# Reading a minibinder's interface with MsrA

Our starting design is an 86-residue helical minibinder that sits against bacterial peptide methionine sulfoxide reductase MsrA, an enzyme that repairs oxidized methionine.

Target sequence: MENLDHTAKLYDSLQKREDLAVATFAGGCFWCIEAPLEALDGVEAVVAGYAGGDELNPTYEQVSSGETDHREAVQVFYDPSQINYSTLLDTYWLQVDPTDKGGQFADRGGHYTTAIYYHSPEQKKAAEKSKKTLDESGRYTEPVVTEVLPFKNFYLAEEYHQDYYRKNVLHYENYKRGSGRAKHIAENEKFFSKK

Starting design: SERLRRIAELYHRGELESDEVAELLDDYSDEEIREFIRHYVRFYYEAPELSPAYQHHGHTPPIPEEDPFETFMRHLREWRRRKRRR

Predicted structure:
């Protein structure tokens, strides 16, 4: 038996779990979206990958070149008896600049733009409501441009991308702070905690 | 030492992961771990192209004012706790 990709085996098993629901989010660098969602109680796993384009089985190199319509994205496998989709949305919105049409923070290109890929009419309704609430919140002076799209596809990213926030804590933390994402998250936490 | 420099290089290249570095440095003094951090910071600025983070993002931002030694020592203490429980 050839050595198998650990995350590919996990992903296959997670897709068979009838007790889990699935959410798909694009928010720029998938390292930075994976970490906060995986930290939530009731989330079983988060995997990093590529979503939304027409290209089959894209590689990192194809997506990062900007030649595909795929975004960097994560899939969240969660237990809906412990955590609901609205909580995932609230966490997601804290991480992103939803007014940015060209990327996220220091990461530029369409593959780093924001999107929510819904898996059901219930998810669509919740995502659209949360987007409208965010747009009306007064947090941003520009419109929220995050796309709410039907889920189409998801291709698992290469194993070295998975769980990067644990694999190299120094690079991950330096990048999150130095790119401006950490400051943005702190501003969101301050804004939305004040109500 | 040359060993600490090599560990920092491999870590920067993504050939060692944070838990592996913690295991390799577990018996080192705080001063020796600071030497590892100085090598890592030098690689970060002088050879960014060797890191997966640069290849992924196309750039590397400056290290913020927070001390990367403190970030690593937190990880090392957490790793030590996990090892004692097993």

The binder's Y11, H12, S18, Y40 and Y44 gather along target residues K167 to N174. Its fourth helix sets A53, H56 and H57 against target W31, and the following loop passes over target Y175 before binder E66 meets target R177. All structures and outcomes here are computed predictions, untested by experiment.

## 1. E17M and E66D

Would E17M with E66D hurt how this binder sticks to the target? No, the prediction shows no real effect.

Methionine rests against target K167 as glutamate did. The shorter aspartate at 66 loses the salt bridge to target R177, while hydrogen bonds elsewhere come and go. That bridge may be dispensable, or its loss offset. Neither change is kept.

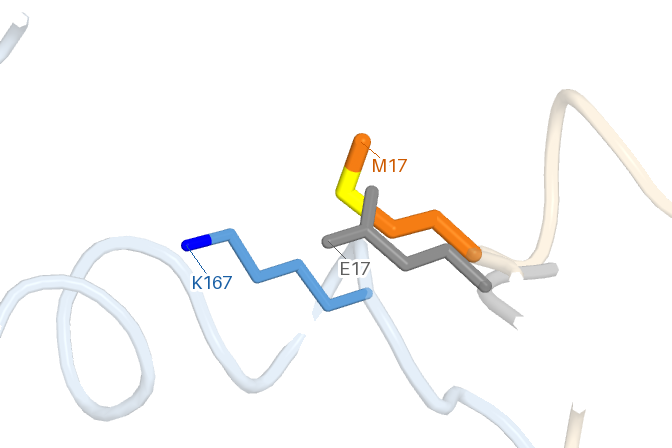
E17M beside target K167, with the old side chain gray, the new one orange and the target blue. These views use one predicted model apiece and draw its polar contacts as dashes; the discussion ignores those that don't recur across predictions.

## 2. Q55W and H59V

In which direction do Q55W and H59V push binding? Nowhere much; predicted binding stays put.

Position 55 bonds to target Y60 through its backbone, which tryptophan can do too. Valine at 59 still touches target Y175, but gives up histidine's contact with target A106 and its hydrogen bonds to both, at no evident net cost. We stay with the starting design.

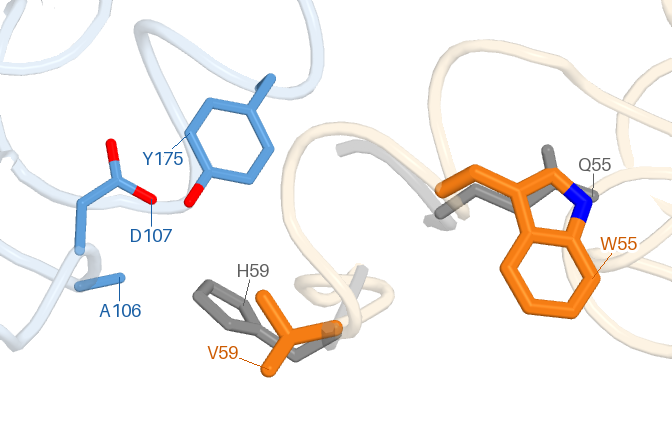
H59V and Q55W with target A106, D107 and Y175.

## 3. A53Y

What is your best estimate: does A53Y strengthen, weaken or preserve binding? It weakens it, by this prediction.

Alanine fits against target W31 and H171. Tyrosine keeps W31 but trades H171 for target Y175, and binder H57 loses its hold on Y175. The large ring probably crowds its neighbor out, so alanine stays.

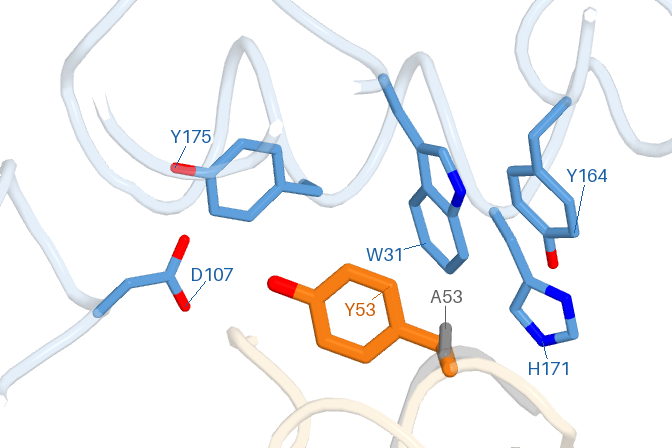
A53Y among target W31, D107, Y164, H171 and Y175.

## 4. Y40F and D67E

Suppose someone says Y40F with D67E beats the best design so far. Should we agree? Yes, it is predicted to bind better.

Without its hydroxyl, residue 40 gives up hydrogen bonds to target H171 and N174 and lies against target L170 and H171. Binder D67 had no steady contact, but the longer glutamate reaches target R177 and takes over the salt bridge from binder E66. Either change could explain the gain, and both are carried forward.

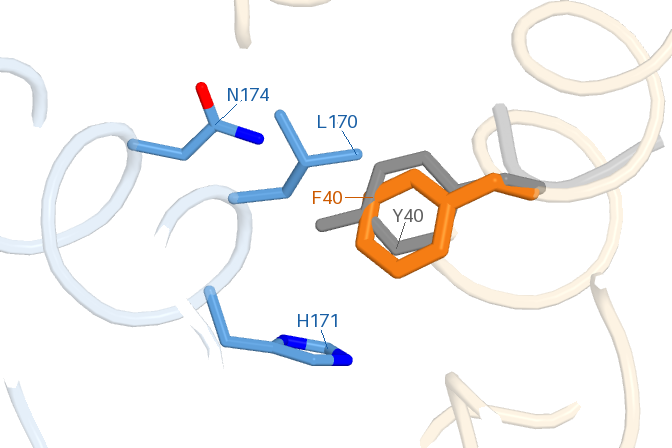
Y40F beside target L170, H171 and N174.

## 5. Y11N and H12K

Frankly, are Y11N and H12K bad news for binding? Yes, predicted binding suffers badly.

Binder Y11 lay against target N168 and L170 and hydrogen-bonded along that stretch, while H12 bonded to target H171. The variant cannot be placed reliably, so its contacts are unknown. Losing the aromatic ring is a plausible cause, but the lysine may share the blame. Both changes are dropped.

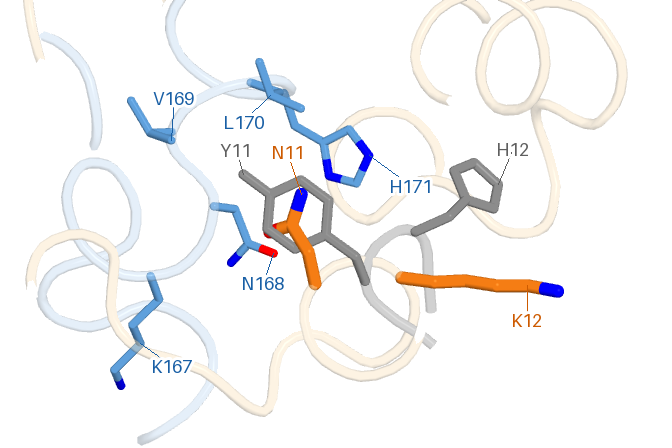
Y11N and H12K with target K167 through H171.

## 6. Y11F

Would Y11F loosen the binder's hold? No, it is expected to make little difference.

Phenylalanine loses the hydroxyl's hydrogen bonds, yet keeps the backbone bond to target N168 and the packing against N168 and L170. This suggests that the ring matters more than its hydroxyl. With no clear gain, tyrosine remains.

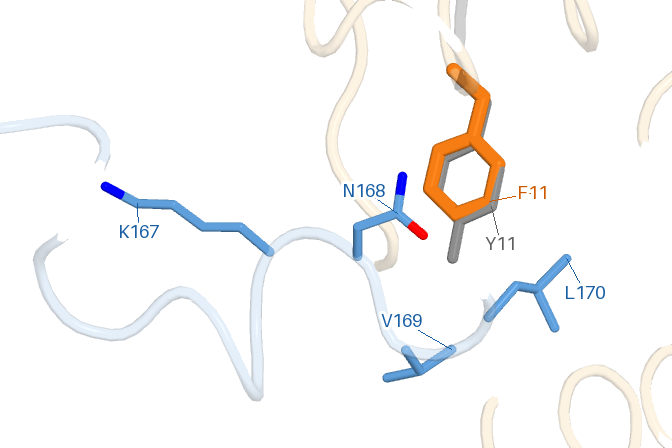
Y11F beside target K167, N168, V169 and L170.

## 7. L16F

Which way does L16F move binding? Sharply downward, in the prediction.

This loop leucine only grazes target K167, yet the variant has no dependable bound arrangement. The contacts do not explain so large a loss; perhaps the bulkier ring disturbs the binder's own fold. We keep leucine.

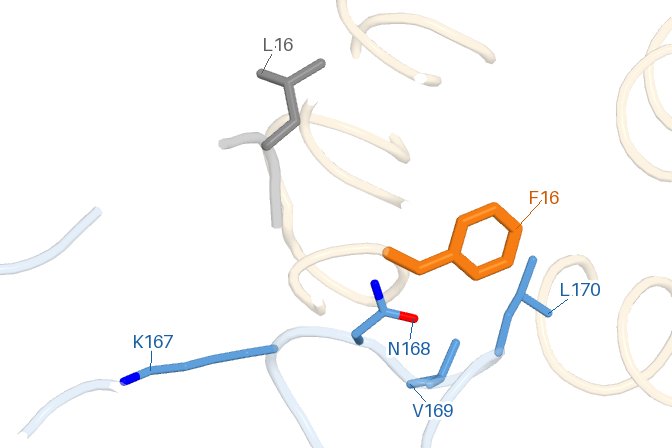
L16F laid onto the earlier design's pose, with target K167 through L170.

## 8. P61F

Would you expect P61F to strengthen, weaken or preserve binding? It strengthens it, by the computed estimate.

Proline touched target Y175 and G178. Phenylalanine keeps both and extends to target A106 and S179, whose small side chains plausibly leave room for a broad ring. Nearby, binder H59 gains hydrogen bonds to target A106 and D107, while binder H57 loses its bond to D107. P61F joins Y40F and D67E in the best design so far.

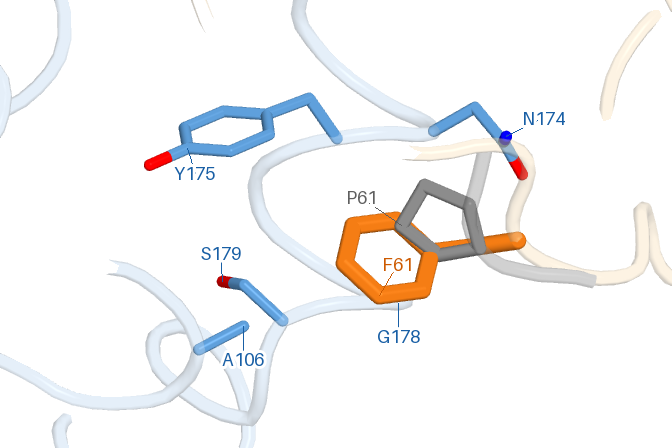
P61F among target A106, N174, Y175, G178 and S179.

## 9. Y11W and F40Y

Is it fair to claim that Y11W with F40Y makes a better binder? No, it is predicted to bind worse.

Tryptophan adds packing against target V169 and a bond to the backbone of K167, but loses tyrosine's bonds to target N168 and V169. Residue 40 no longer rests on target H171, and binder H12 loses its bond there. This patch may fit less well, though we cannot say which change is responsible. Neither is kept.

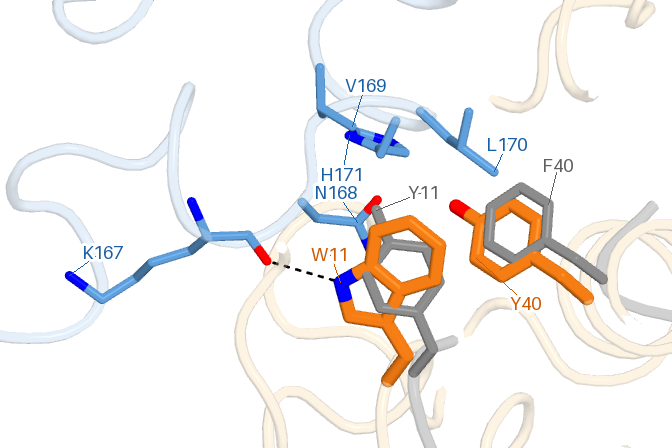
Y11W and F40Y with target K167 through H171.

## 10. Y44L

So, does Y44L spell trouble? Yes, modelled binding falls.

Tyrosine reaches from the binder's third helix to lean on target H171 and hydrogen-bond to N174. Leucine, shorter and without a polar tip, hardly reaches either, which likely explains the loss. Tyrosine stays.

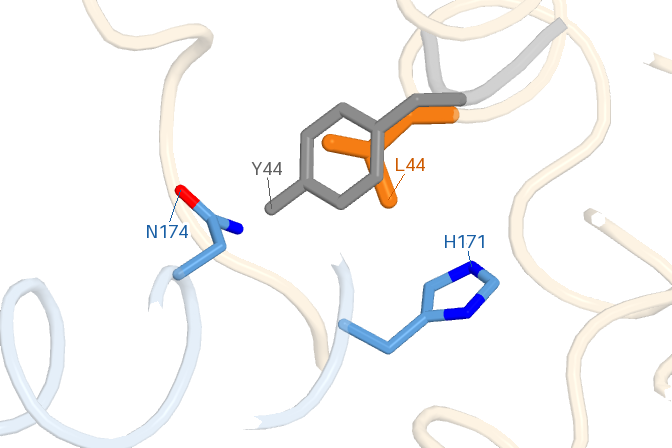
Y44L beside target H171 and N174.

## 11. H59F

Would H59F hurt the binder's grip? Yes, it is predicted to.

Phenylalanine sits against target A106 and Y175 but cannot make histidine's hydrogen bonds to the A106 backbone and D107. Those bonds seem useful in this loop. Valine was tolerated earlier, but alongside Q55W and before binder F61 arrived, so their value may depend on context. We retain histidine.

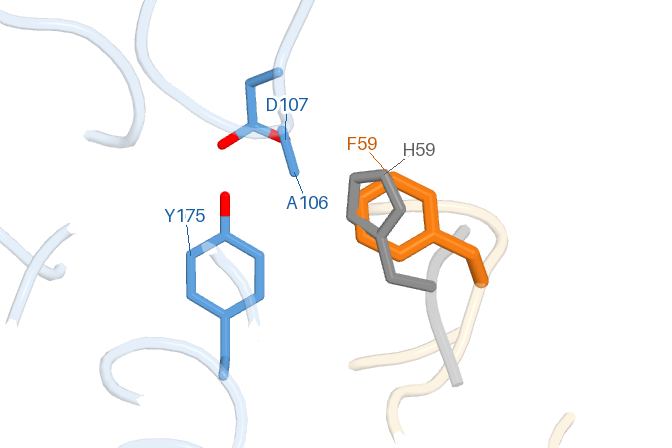
H59F with target A106, D107 and Y175.

## 12. F72E

Where does F72E send binding? Far downward, as computed.

Binder F72, in the fifth helix, only brushes target L170. Glutamate touches target V169 instead, and binder H59 loses its contacts with target A106 and D107. A charge beside these nonpolar residues is probably costly, and removing the ring may also unsettle the binder's core. The change is discarded.

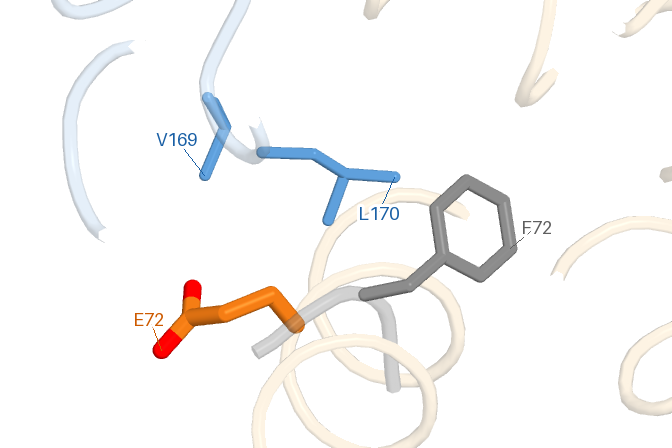
The binder's F72E beside target V169 and L170.

## 13. F61L and F72I

What is your guess for F61L with F72I: stronger, weaker or unchanged? Weaker, by this prediction.

Leucine at 61 keeps target Y175, G178 and S179 but no longer reaches A106. Isoleucine at 72 makes fuller contact with target L170. The shorter reach at 61 could be the cause, as could altered packing within the binder at 72. Both phenylalanines stay.

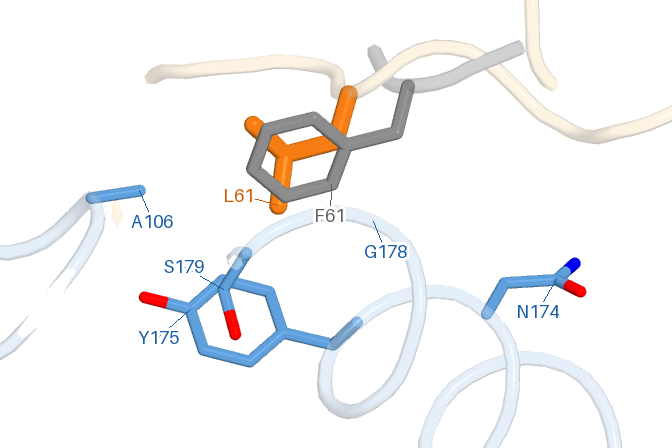
F61L among target A106, N174, Y175, G178 and S179.

## 14. I37R and H56S

Would you agree that I37R with H56S improves on the best design so far? The prediction disagrees; it binds far worse.

Binder H56 nestled among target F30, W31, Y60 and H161, hydrogen-bonding to Y60, while I37 scarcely met target L170. No trustworthy placement emerges for the variant. Serine may leave the aromatic pocket unfilled, or arginine may disrupt packing around the binder's third helix. Neither goes forward.

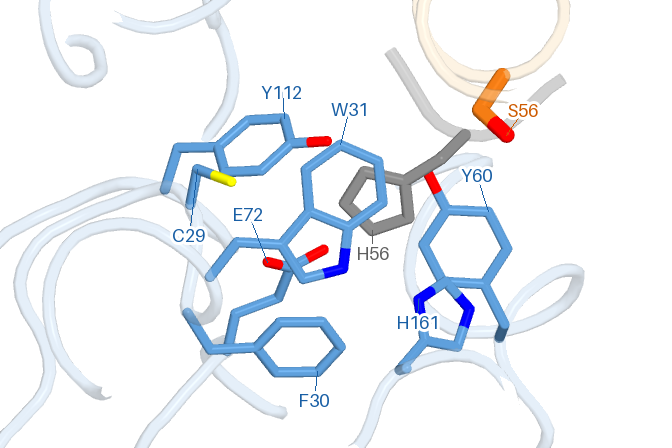
H56S with target F30, W31, Y60, E72 and H161.

## 15. F40Y and F61P

Plainly put, is F40Y with F61P bad news? Yes, binding is expected to suffer.

Proline keeps target G178 and makes a backbone bond to N174, but loses A106, Y175 and S179. Tyrosine at 40 swaps packing against target H171 for a bond to its backbone. The result fits the earlier gain from P61F alone, though position 40 may contribute. We keep neither reversal.

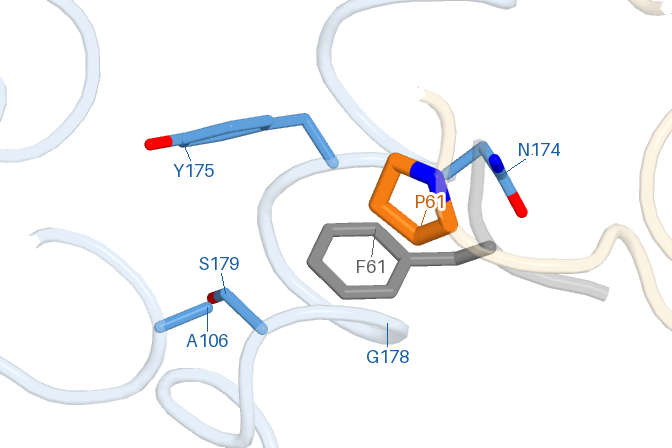
F61P among target A106, N174, Y175, G178 and S179.

## 16. A53M

Would A53M harm binding? Yes, the prediction is a weaker hold.

Methionine retains alanine's contacts with target W31, Y164 and H171 and adds Y175. However, binder Y44 slips off target H171, and binder Q55 and H59 lose hydrogen bonds to target Y60 and D107, respectively. As with tyrosine here, extra bulk seems to displace the neighbors. Alanine remains.

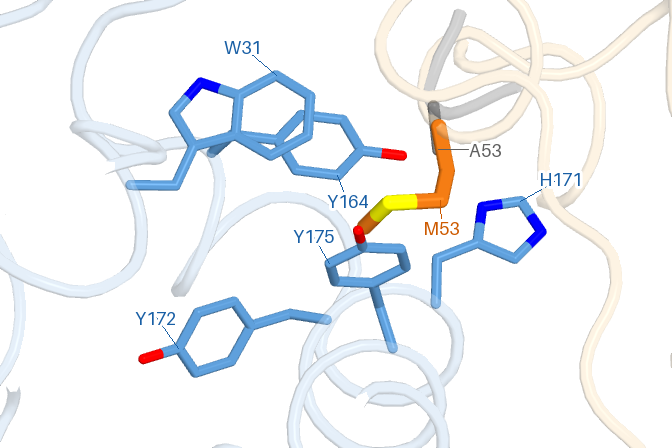
A53M among target W31, Y164, H171, Y172 and Y175.

## 17. P62T

In which direction does P62T push binding? Neither; the prediction is about level.

This loop proline just skims target N174. Threonine gains a backbone hydrogen bond to target R177, perhaps offset by a more flexible loop. The change is not adopted.

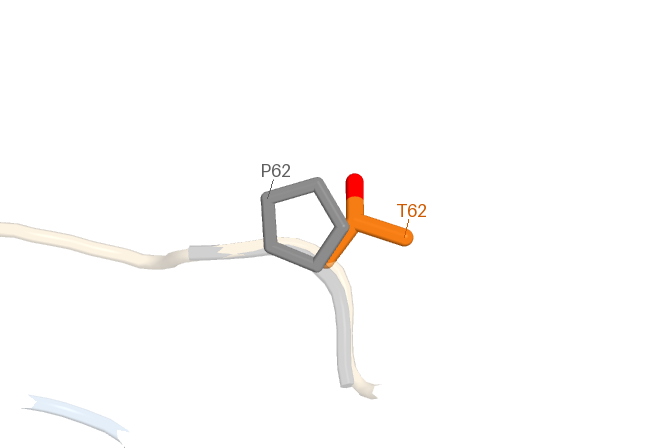
A close-up of P62T in the binder.

## What MsrA wants from a binder

The best design overall comes from variant 8. It carries Y40F, P61F and D67E, and is predicted to bind far better than the start, with a confidently modelled interface.

Final design: SERLRRIAELYHRGELESDEVAELLDDYSDEEIREFIRHFVRFYYEAPELSPAYQHHGHTFPIPEEEPFETFMRHLREWRRRKRRR

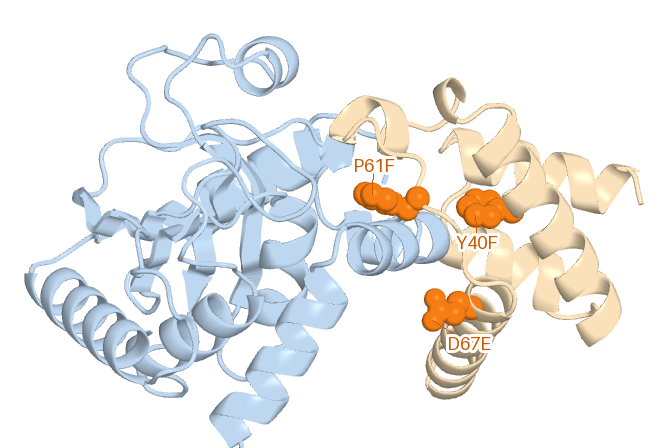
The final complex, with the target pale blue, the binder pale orange and the side chains changed by Y40F, P61F and D67E as orange spheres.

Along the target's N168 to N174 stretch, the predictions favor aromatic binder residues: tyrosine or phenylalanine at 11, and tyrosine at 44. They also favor F40 together with a glutamate at 67 that reaches target R177, though their separate contributions are unknown.

The clearest single gain is binder F61, spanning target A106, Y175, G178 and S179. Beside it, the predictions prefer a hydrogen-bonding histidine at 59. Binder H56 occupies the target's aromatic pocket and looks worth keeping, although it is never changed alone.

The predictions argue against bulk at binder position 53, phenylalanine at 16 and a negative charge at 72, as well as the pairs Y11N with H12K and I37R with H56S. They favor leaving binder L16 and F72 in place, however little those residues touch the target.